# Substitutions in a nanobody against a Legionella DUF2795 protein

The nanobody studied here covers a patch of helices and adjoining loops on a DUF2795 domain-containing protein from Legionella. All structures and binding outcomes described are computed, and none has been measured.

Target sequence: MSRSQDINPIEVQKYLKGINFPASKQNIIDCAKKNGAPSEVVDTIKNIKEEQFSSPTDISKHINKH

Starting nanobody: QVQLQESGGGLVQAGGSLRLSCAASGSLSSDALMTWYRQAPGKQREWVATMFGDGGTMYASSVEGRFTLSRDNAKNTVYLQMNSLKPEDTAVYYCNLYQRGVEYWGQGTQVTVSS

Structure prediction before any mutation:
Amino acid sequence: MSRSQDINPIEVQKYLKGINFPASKQNIIDCAKKNGAPSEVVDTIKNIKEEQFSSPTDISKHINKH
Amino acid sequence: QVQLQESGGGLVQAGGSLRLSCAASGSLSSDALMTWYRQAPGKQREWVATMFGDGGTMYASSVEGRFTLSRDNAKNTVYLQMNSLKPEDTAVYYCNLYQRGVEYWGQGTQVTVSS
Repeated sequence: MSRSQDINPIEVQKYLKGINFPASKQNIIDCAKKNGAPSEVVDTIKNIKEEQFSSPTDISKHINKH
Repeated sequence: QVQLQESGGGLVQAGGSLRLSCAASGSLSSDALMTWYRQAPGKQREWVATMFGDGGTMYASSVEGRFTLSRDNAKNTVYLQMNSLKPEDTAVYYCNLYQRGVEYWGQGTQVTVSS
């Protein structure tokens, strides 16, 4: 079984088509939901501590941060 | 240690094309993100395009349809093909690599688009 908490950042980014940067976390959540993201992807975004993002790289930098 | 070398910048007339290269001196990991940013004088640096480790790409809306990323895995190099260039594309273009928790920057290459 794959690990349920180890979402590849690339998989999150695929649900962000049409996003503009800079973006808030809520902008990213709304965009992901609009693009059909499953709940585990949305939950991954919600768990990021940062609230503002300048690029897709910014999102990926923070997804696995503990 | 990875070093990034940008090349391919220059002066071009509006409507023209340029291809930028970003060559990495070391191996790219499967989680590598290769990103182009640009910064015009007096403006904030802005995101242009990103290539993900699986080959997927994203583009800023201002360049989508005109700019295309590609890569040569044997050379650890990512390319930015810039077509239909406009004076608004004038900037220093920076290559950025993020992998294994570390971010690397190139020195930048100047692109100047004249009317």

Numbering is sequential along each chain and follows no antibody scheme. Initially, binder Leu33 and Thr35 in CDR1 meet target Thr57, framework Tyr37 and Trp47 cover target Phe21, Ser55 and Pro56, and CDR2 Phe52 and Met58 also pack against Pro56. In CDR3, Tyr98 and Glu103 engage target Lys61. Each trial modifies the best design so far.

## T50P and D54R

With T50P and D54R in CDR2, the predicted interface is far worse than the starting one. Binder Thr50 originally grazes target Pro56 and Thr57, and binder Asp54 grazes target Ile10. The variant has no reliable pose. Proline may distort the backbone and arginine reverses a charge, but their effects cannot be separated.

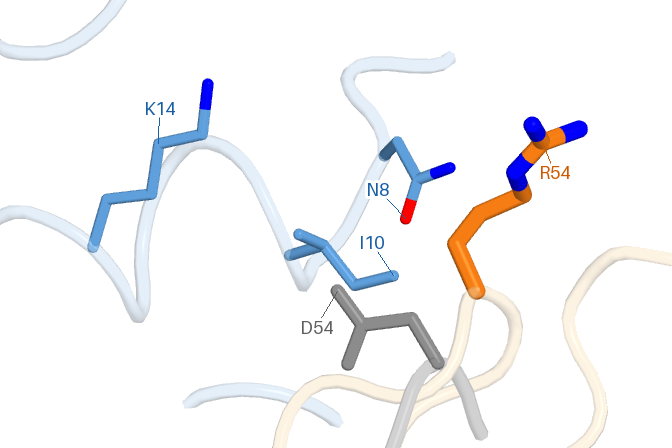
D54R near target Asn8, Ile10 and Lys14, with the old side chain gray, the new one orange and target residues blue. In every panel, a dashed line is a polar contact in that particular model; the description keeps to bonds found in a majority of the models.

## F52S and Y98Q

The affinity of the F52S, Y98Q variant is estimated to be far lower than that of the starting design. Binder Phe52 normally packs against target Gln13 and Pro56, and binder Tyr98 against target Thr57 and Lys61. Replacing both rings with smaller polar groups probably removes too much packing surface, and no dependable pose remains.

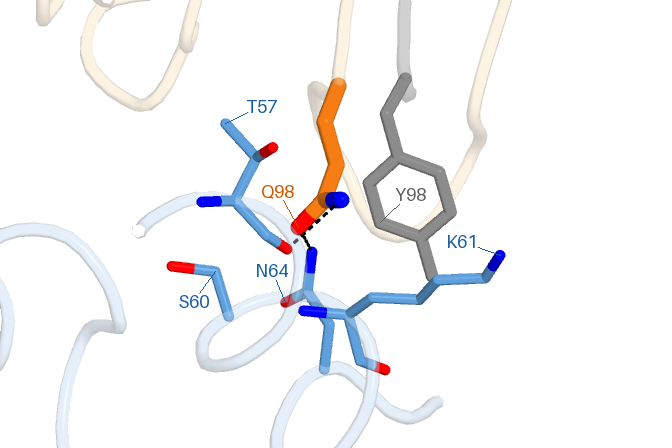
Y98Q near target Thr57, Ser60, Lys61 and Asn64.

## Y98Q and E103D

Carrying Y98Q and E103D, the binder is predicted to bind much less readily. Both CDR3 positions originally hold target Lys61, Tyr98 by packing and Glu103 by a salt bridge. Aspartate keeps the charge but has a shorter reach, so both contacts may suffer together. The variant cannot be placed with confidence.

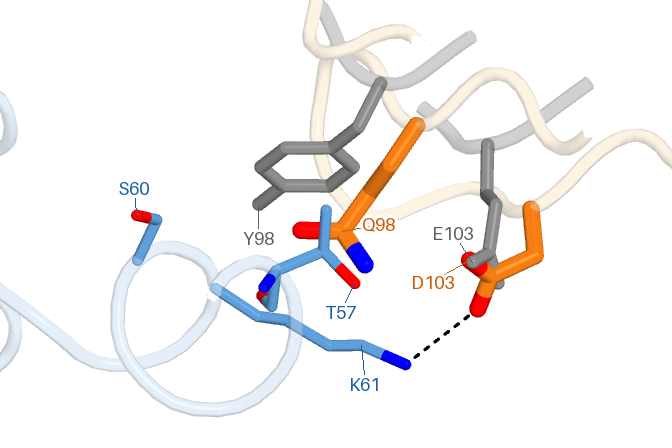
Y98Q and E103D near target Thr57, Ser60 and Lys61.

## G53D and Y98T

In the model, G53D with Y98T leaves the nanobody worse at binding. Binder Gly53 in CDR2 lightly touches target Ile10, whereas neither Asp53 nor Thr98 makes a stable contact. Framework Ser61 gains a backbone hydrogen bond to target Asn20, which apparently does not offset the changes, including lost tyrosine packing on target Thr57 and Lys61.

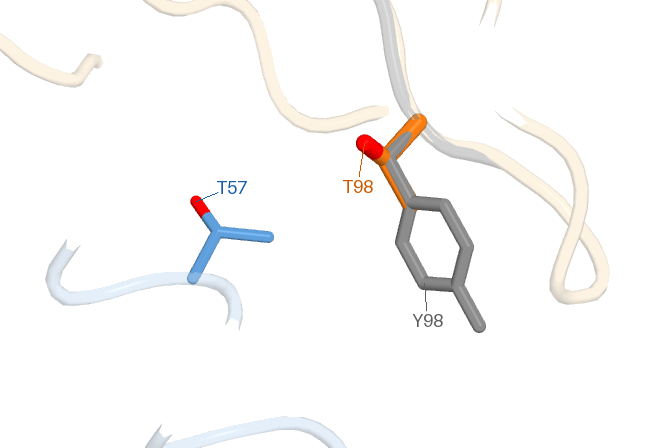
Y98T near target Thr57, with the old binder laid onto the new pose.

## N96P

For predicted binding, N96P is detrimental. Binder Asn96, at the base of CDR3, only brushes target Thr57, and proline makes no lasting contact. So small a loss hardly explains the result. Proline lacks a backbone hydrogen-bond donor and may disturb the strand leading into the loop.

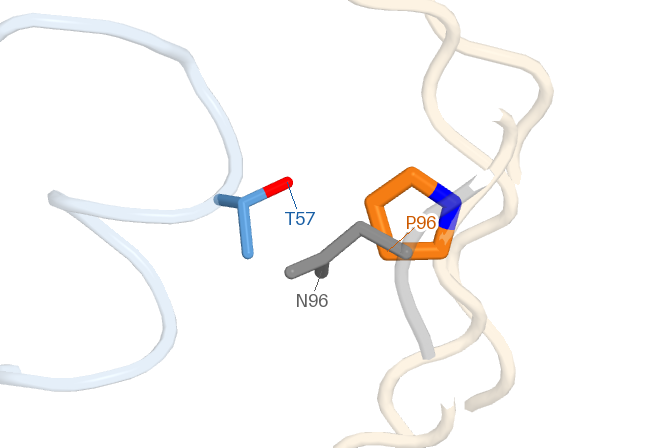
N96P near target Thr57.

## G53K and Y98N

The modelled interface with G53K and Y98N is likely worse than the starting one. Binder Lys53 loses glycine's marginal contact with target Ile10, and Asn98 merely grazes target Lys61 where tyrosine packs. Binder Ser61 again bonds to target Asn20, but binder Phe52 stops packing on target Pro56. Reduced aromatic packing is a plausible cause.

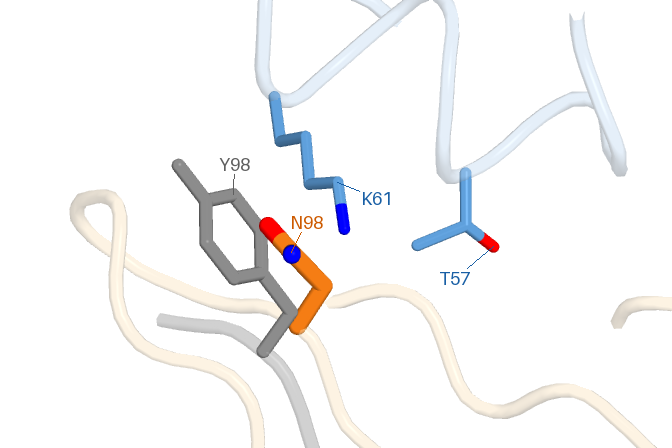
Y98N near target Thr57 and Lys61.

## D54T and E103R

Estimated affinity is lower with D54T and E103R. Binder Asp54 starts with little contact, but Glu103 pairs with target Lys61, and arginine there would bring two positive charges together. This explanation is tentative, since the variant has no trustworthy pose and neither substitution is tested alone.

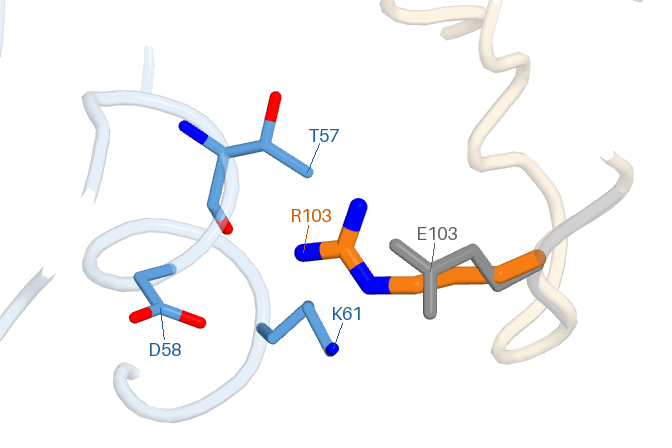
E103R near target Thr57, Asp58 and Lys61, with the variant laid onto the earlier design's pose.

## T35L and N96Y

With T35L and N96Y, the binder is expected to engage the target far less readily. Binder Thr35 originally hydrogen-bonds to target Thr57, with binder Asn96 close by. Leucine cannot supply that side-chain bond, and two larger residues may crowd the site. No convincing pose emerges.

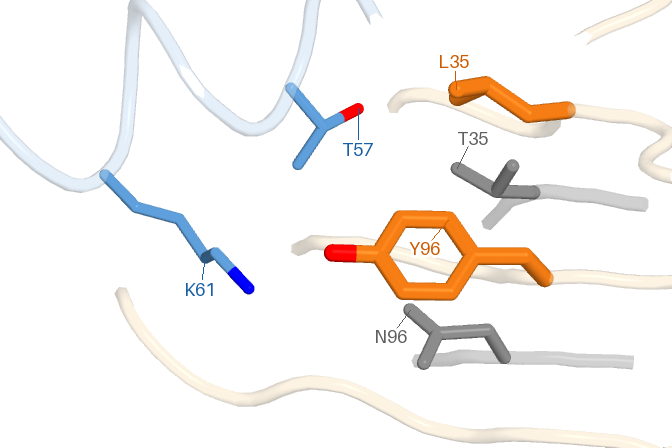
T35L and N96Y near target Thr57 and Lys61.

## T50R

T50R alone appears to leave the modelled binder far worse at binding. Binder Thr50 makes only glancing contact with target Pro56 and Thr57, yet the arginine variant has no reliable pose. The position probably offers too little room for a long, charged side chain.

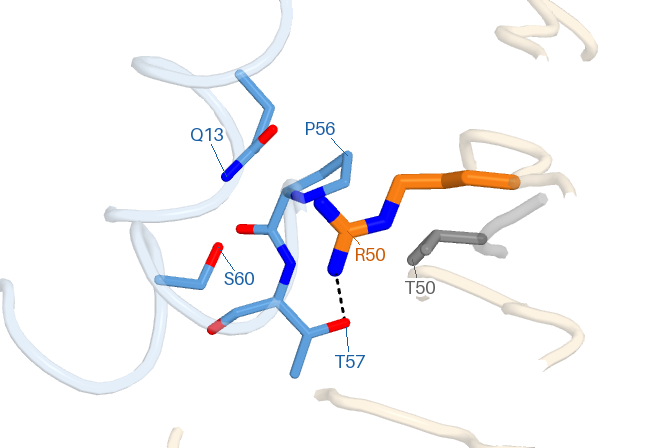
T50R near target Gln13, Pro56, Thr57 and Ser60.

## L33Q and E103W

Together, L33Q and E103W are predicted to be detrimental. Binder Gln33 replaces leucine's packing on target Thr57 with hydrogen bonds to target Thr57 and Ser60. Binder Trp103 packs against target Thr57 and Lys61 but forfeits the salt bridge. The missing charge pair may outweigh the new contacts, though the trial does not isolate it.

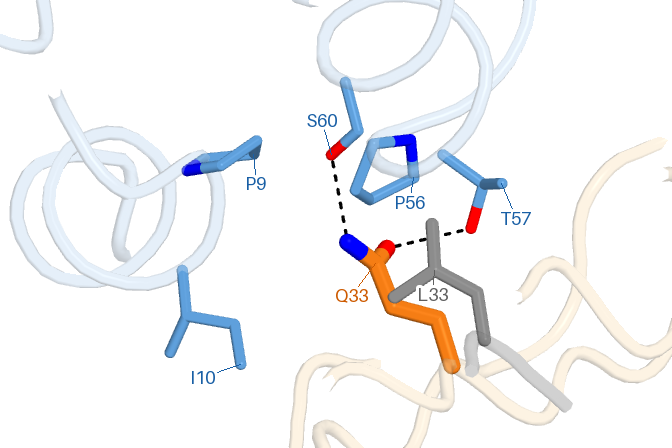
L33Q near target Pro9, Ile10, Pro56, Thr57 and Ser60.

## M58Q

The predicted interface with M58Q is about as good as the starting one. Binder Met58 packs on target Pro56, while glutamine lightly touches target Gln13, Leu16, Lys17, Ile19 and Pro56. Several weak contacts may stand in for one firmer one. The substitution is not kept, and the starting design remains the best design so far.

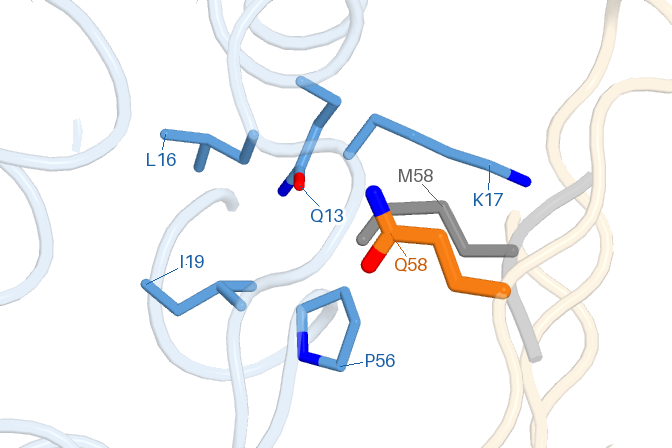
M58Q near target Gln13, Leu16, Lys17, Ile19 and Pro56.

## L33I and G101N

The L33I, G101N variant has a higher estimated affinity than the starting design. Binder Ile33 only skims target Thr57 and Ser60, where leucine packs on Thr57. Position 101 in CDR3 has no stable target contact as either glycine or asparagine. These contacts do not explain the gain. Both substitutions are carried forward.

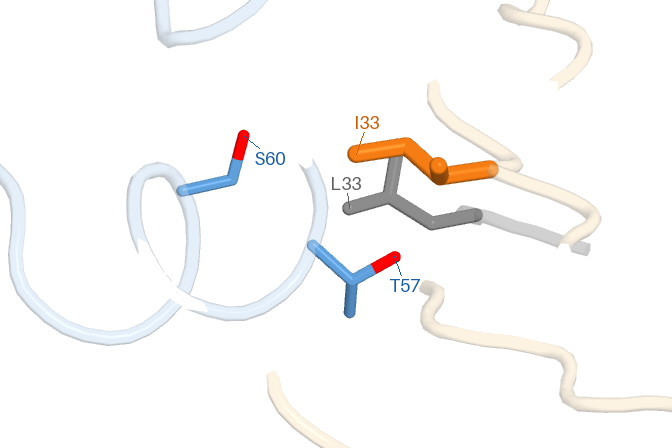
L33I near target Thr57 and Ser60.

## I33E

With I33E, the binder is predicted to bind more readily than the best design so far. Glutamate turns isoleucine's faint contacts into hydrogen bonds with target Thr57 and Ser60, whose hydroxyl groups plausibly suit a polar partner. Gln33 bonds to the same pair, which suggests that E103W is the liability in that earlier trial. Elsewhere, the binder's own Thr57 gains a backbone hydrogen bond to target Lys17, and binder Thr50 eases away from target Pro56. Glu33 is kept.

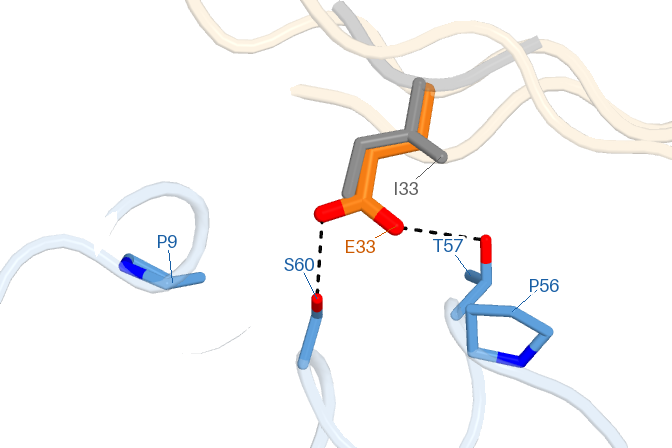
I33E near target Pro9, Pro56, Thr57 and Ser60.

## E33H and Y98W

In the model, E33H with Y98W makes the binder better at binding than the best design so far. Binder His33 gives up the hydrogen bond to target Thr57, retains one to target Ser60, and packs against both residues and target Ile10. Binder Trp98 covers target Thr57 and Lys61 as tyrosine does, and adds Ser60. Binder Asp54 also gains a salt bridge with target Lys14. Broader ring packing probably helps, although neither substitution can be credited alone. Both are carried forward.

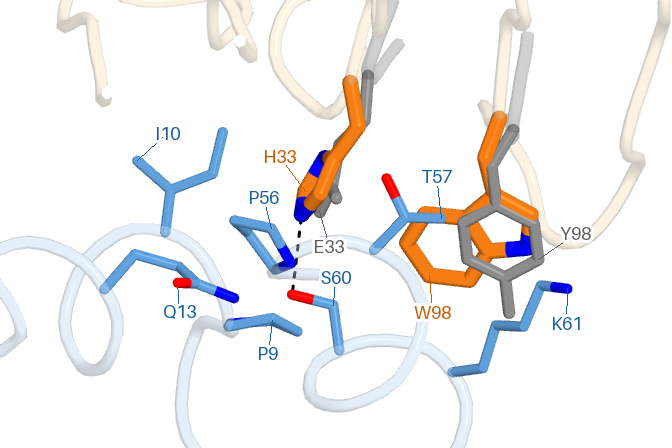
E33H and Y98W near target Pro9, Ile10, Gln13, Pro56, Thr57, Ser60 and Lys61.

## D31S and T50L

For predicted binding, D31S with T50L is strongly detrimental. Binder position 31 in CDR1 grazes target Ile10 before and after, while Leu50 packs on target Pro56 more closely than threonine does. However, binder His33 loses its packing on target Ile10, Phe52 its packing on target Pro56, and Asp54 its salt bridge to target Lys14. The larger leucine may push neighboring contacts apart. Neither substitution is kept.

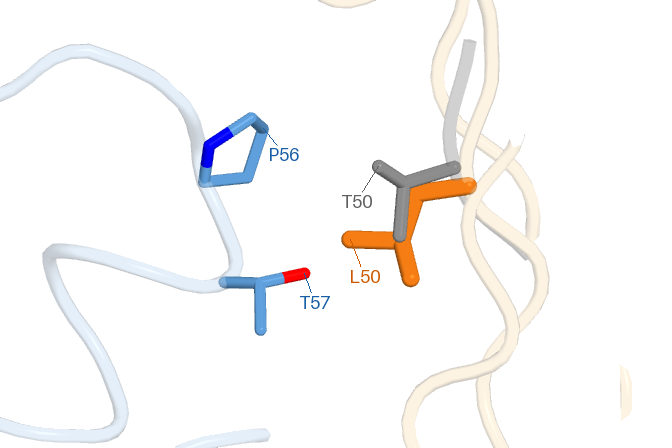
T50L near target Pro56 and Thr57.

## F52W and D54N

The modelled interface with F52W and D54N is far worse than that of the best design so far. Binder Trp52 retains phenylalanine's packing on target Ile10 and Gln13 but not on Pro56, which binder Met58 also releases. Neutral Asn54 loses the salt bridge to target Lys14 and only brushes target Ile10. Either loss could contribute, and the variant is discarded.

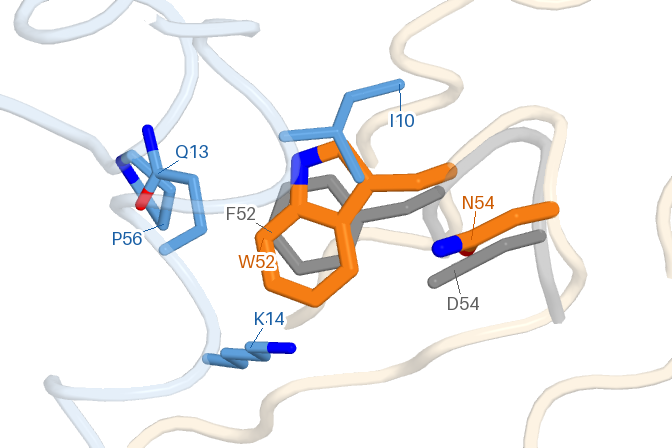
F52W and D54N near target Ile10, Gln13, Lys14 and Pro56.

## The final design

The best design overall carries L33H, Y98W and G101N. It is predicted to bind far better than the starting nanobody, with a confidently modelled interface.

Final sequence: QVQLQESGGGLVQAGGSLRLSCAASGSLSSDAHMTWYRQAPGKQREWVATMFGDGGTMYASSVEGRFTLSRDNAKNTVYLQMNSLKPEDTAVYYCNLWQRNVEYWGQGTQVTVSS

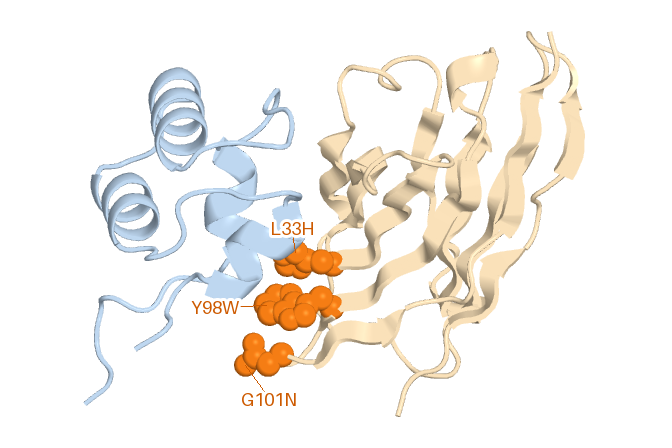
The whole final complex, with the target pale blue, the binder pale orange and side chains that differ from the start as orange spheres.

## What the predictions favor on this target

The predictions favor a binder that surrounds target Pro56, Thr57 and Ser60 with rings and hydrogen-bonding groups. Binder position 33 does well with a polar side chain that reaches target Ser60, either glutamate or, alongside Trp98, histidine. Position 98 appears to need a large aromatic residue across target Thr57 and Lys61. Every variant with a smaller polar residue there fares worse, although each carries a second substitution.

Binder Trp47, Phe52 and Met58 enclose target Pro56, with glutamine tolerated at 58. Binder Thr35, Tyr37 and Ser61 hydrogen-bond to target Thr57, Ser55 and Asn20, respectively. Acidic side chains complete the interface, binder Asp54 pairing with target Lys14 and binder Glu103 with target Lys61. Asn101 has no evident role in contact.

The predictions argue against bulk at binder position 50 and proline at 96. On the evidence of paired substitutions, they also discourage replacing Thr35, Phe52, Gly53 or either salt-bridging acid. A new contact is of little use here if it costs the packing and charge pairs around it.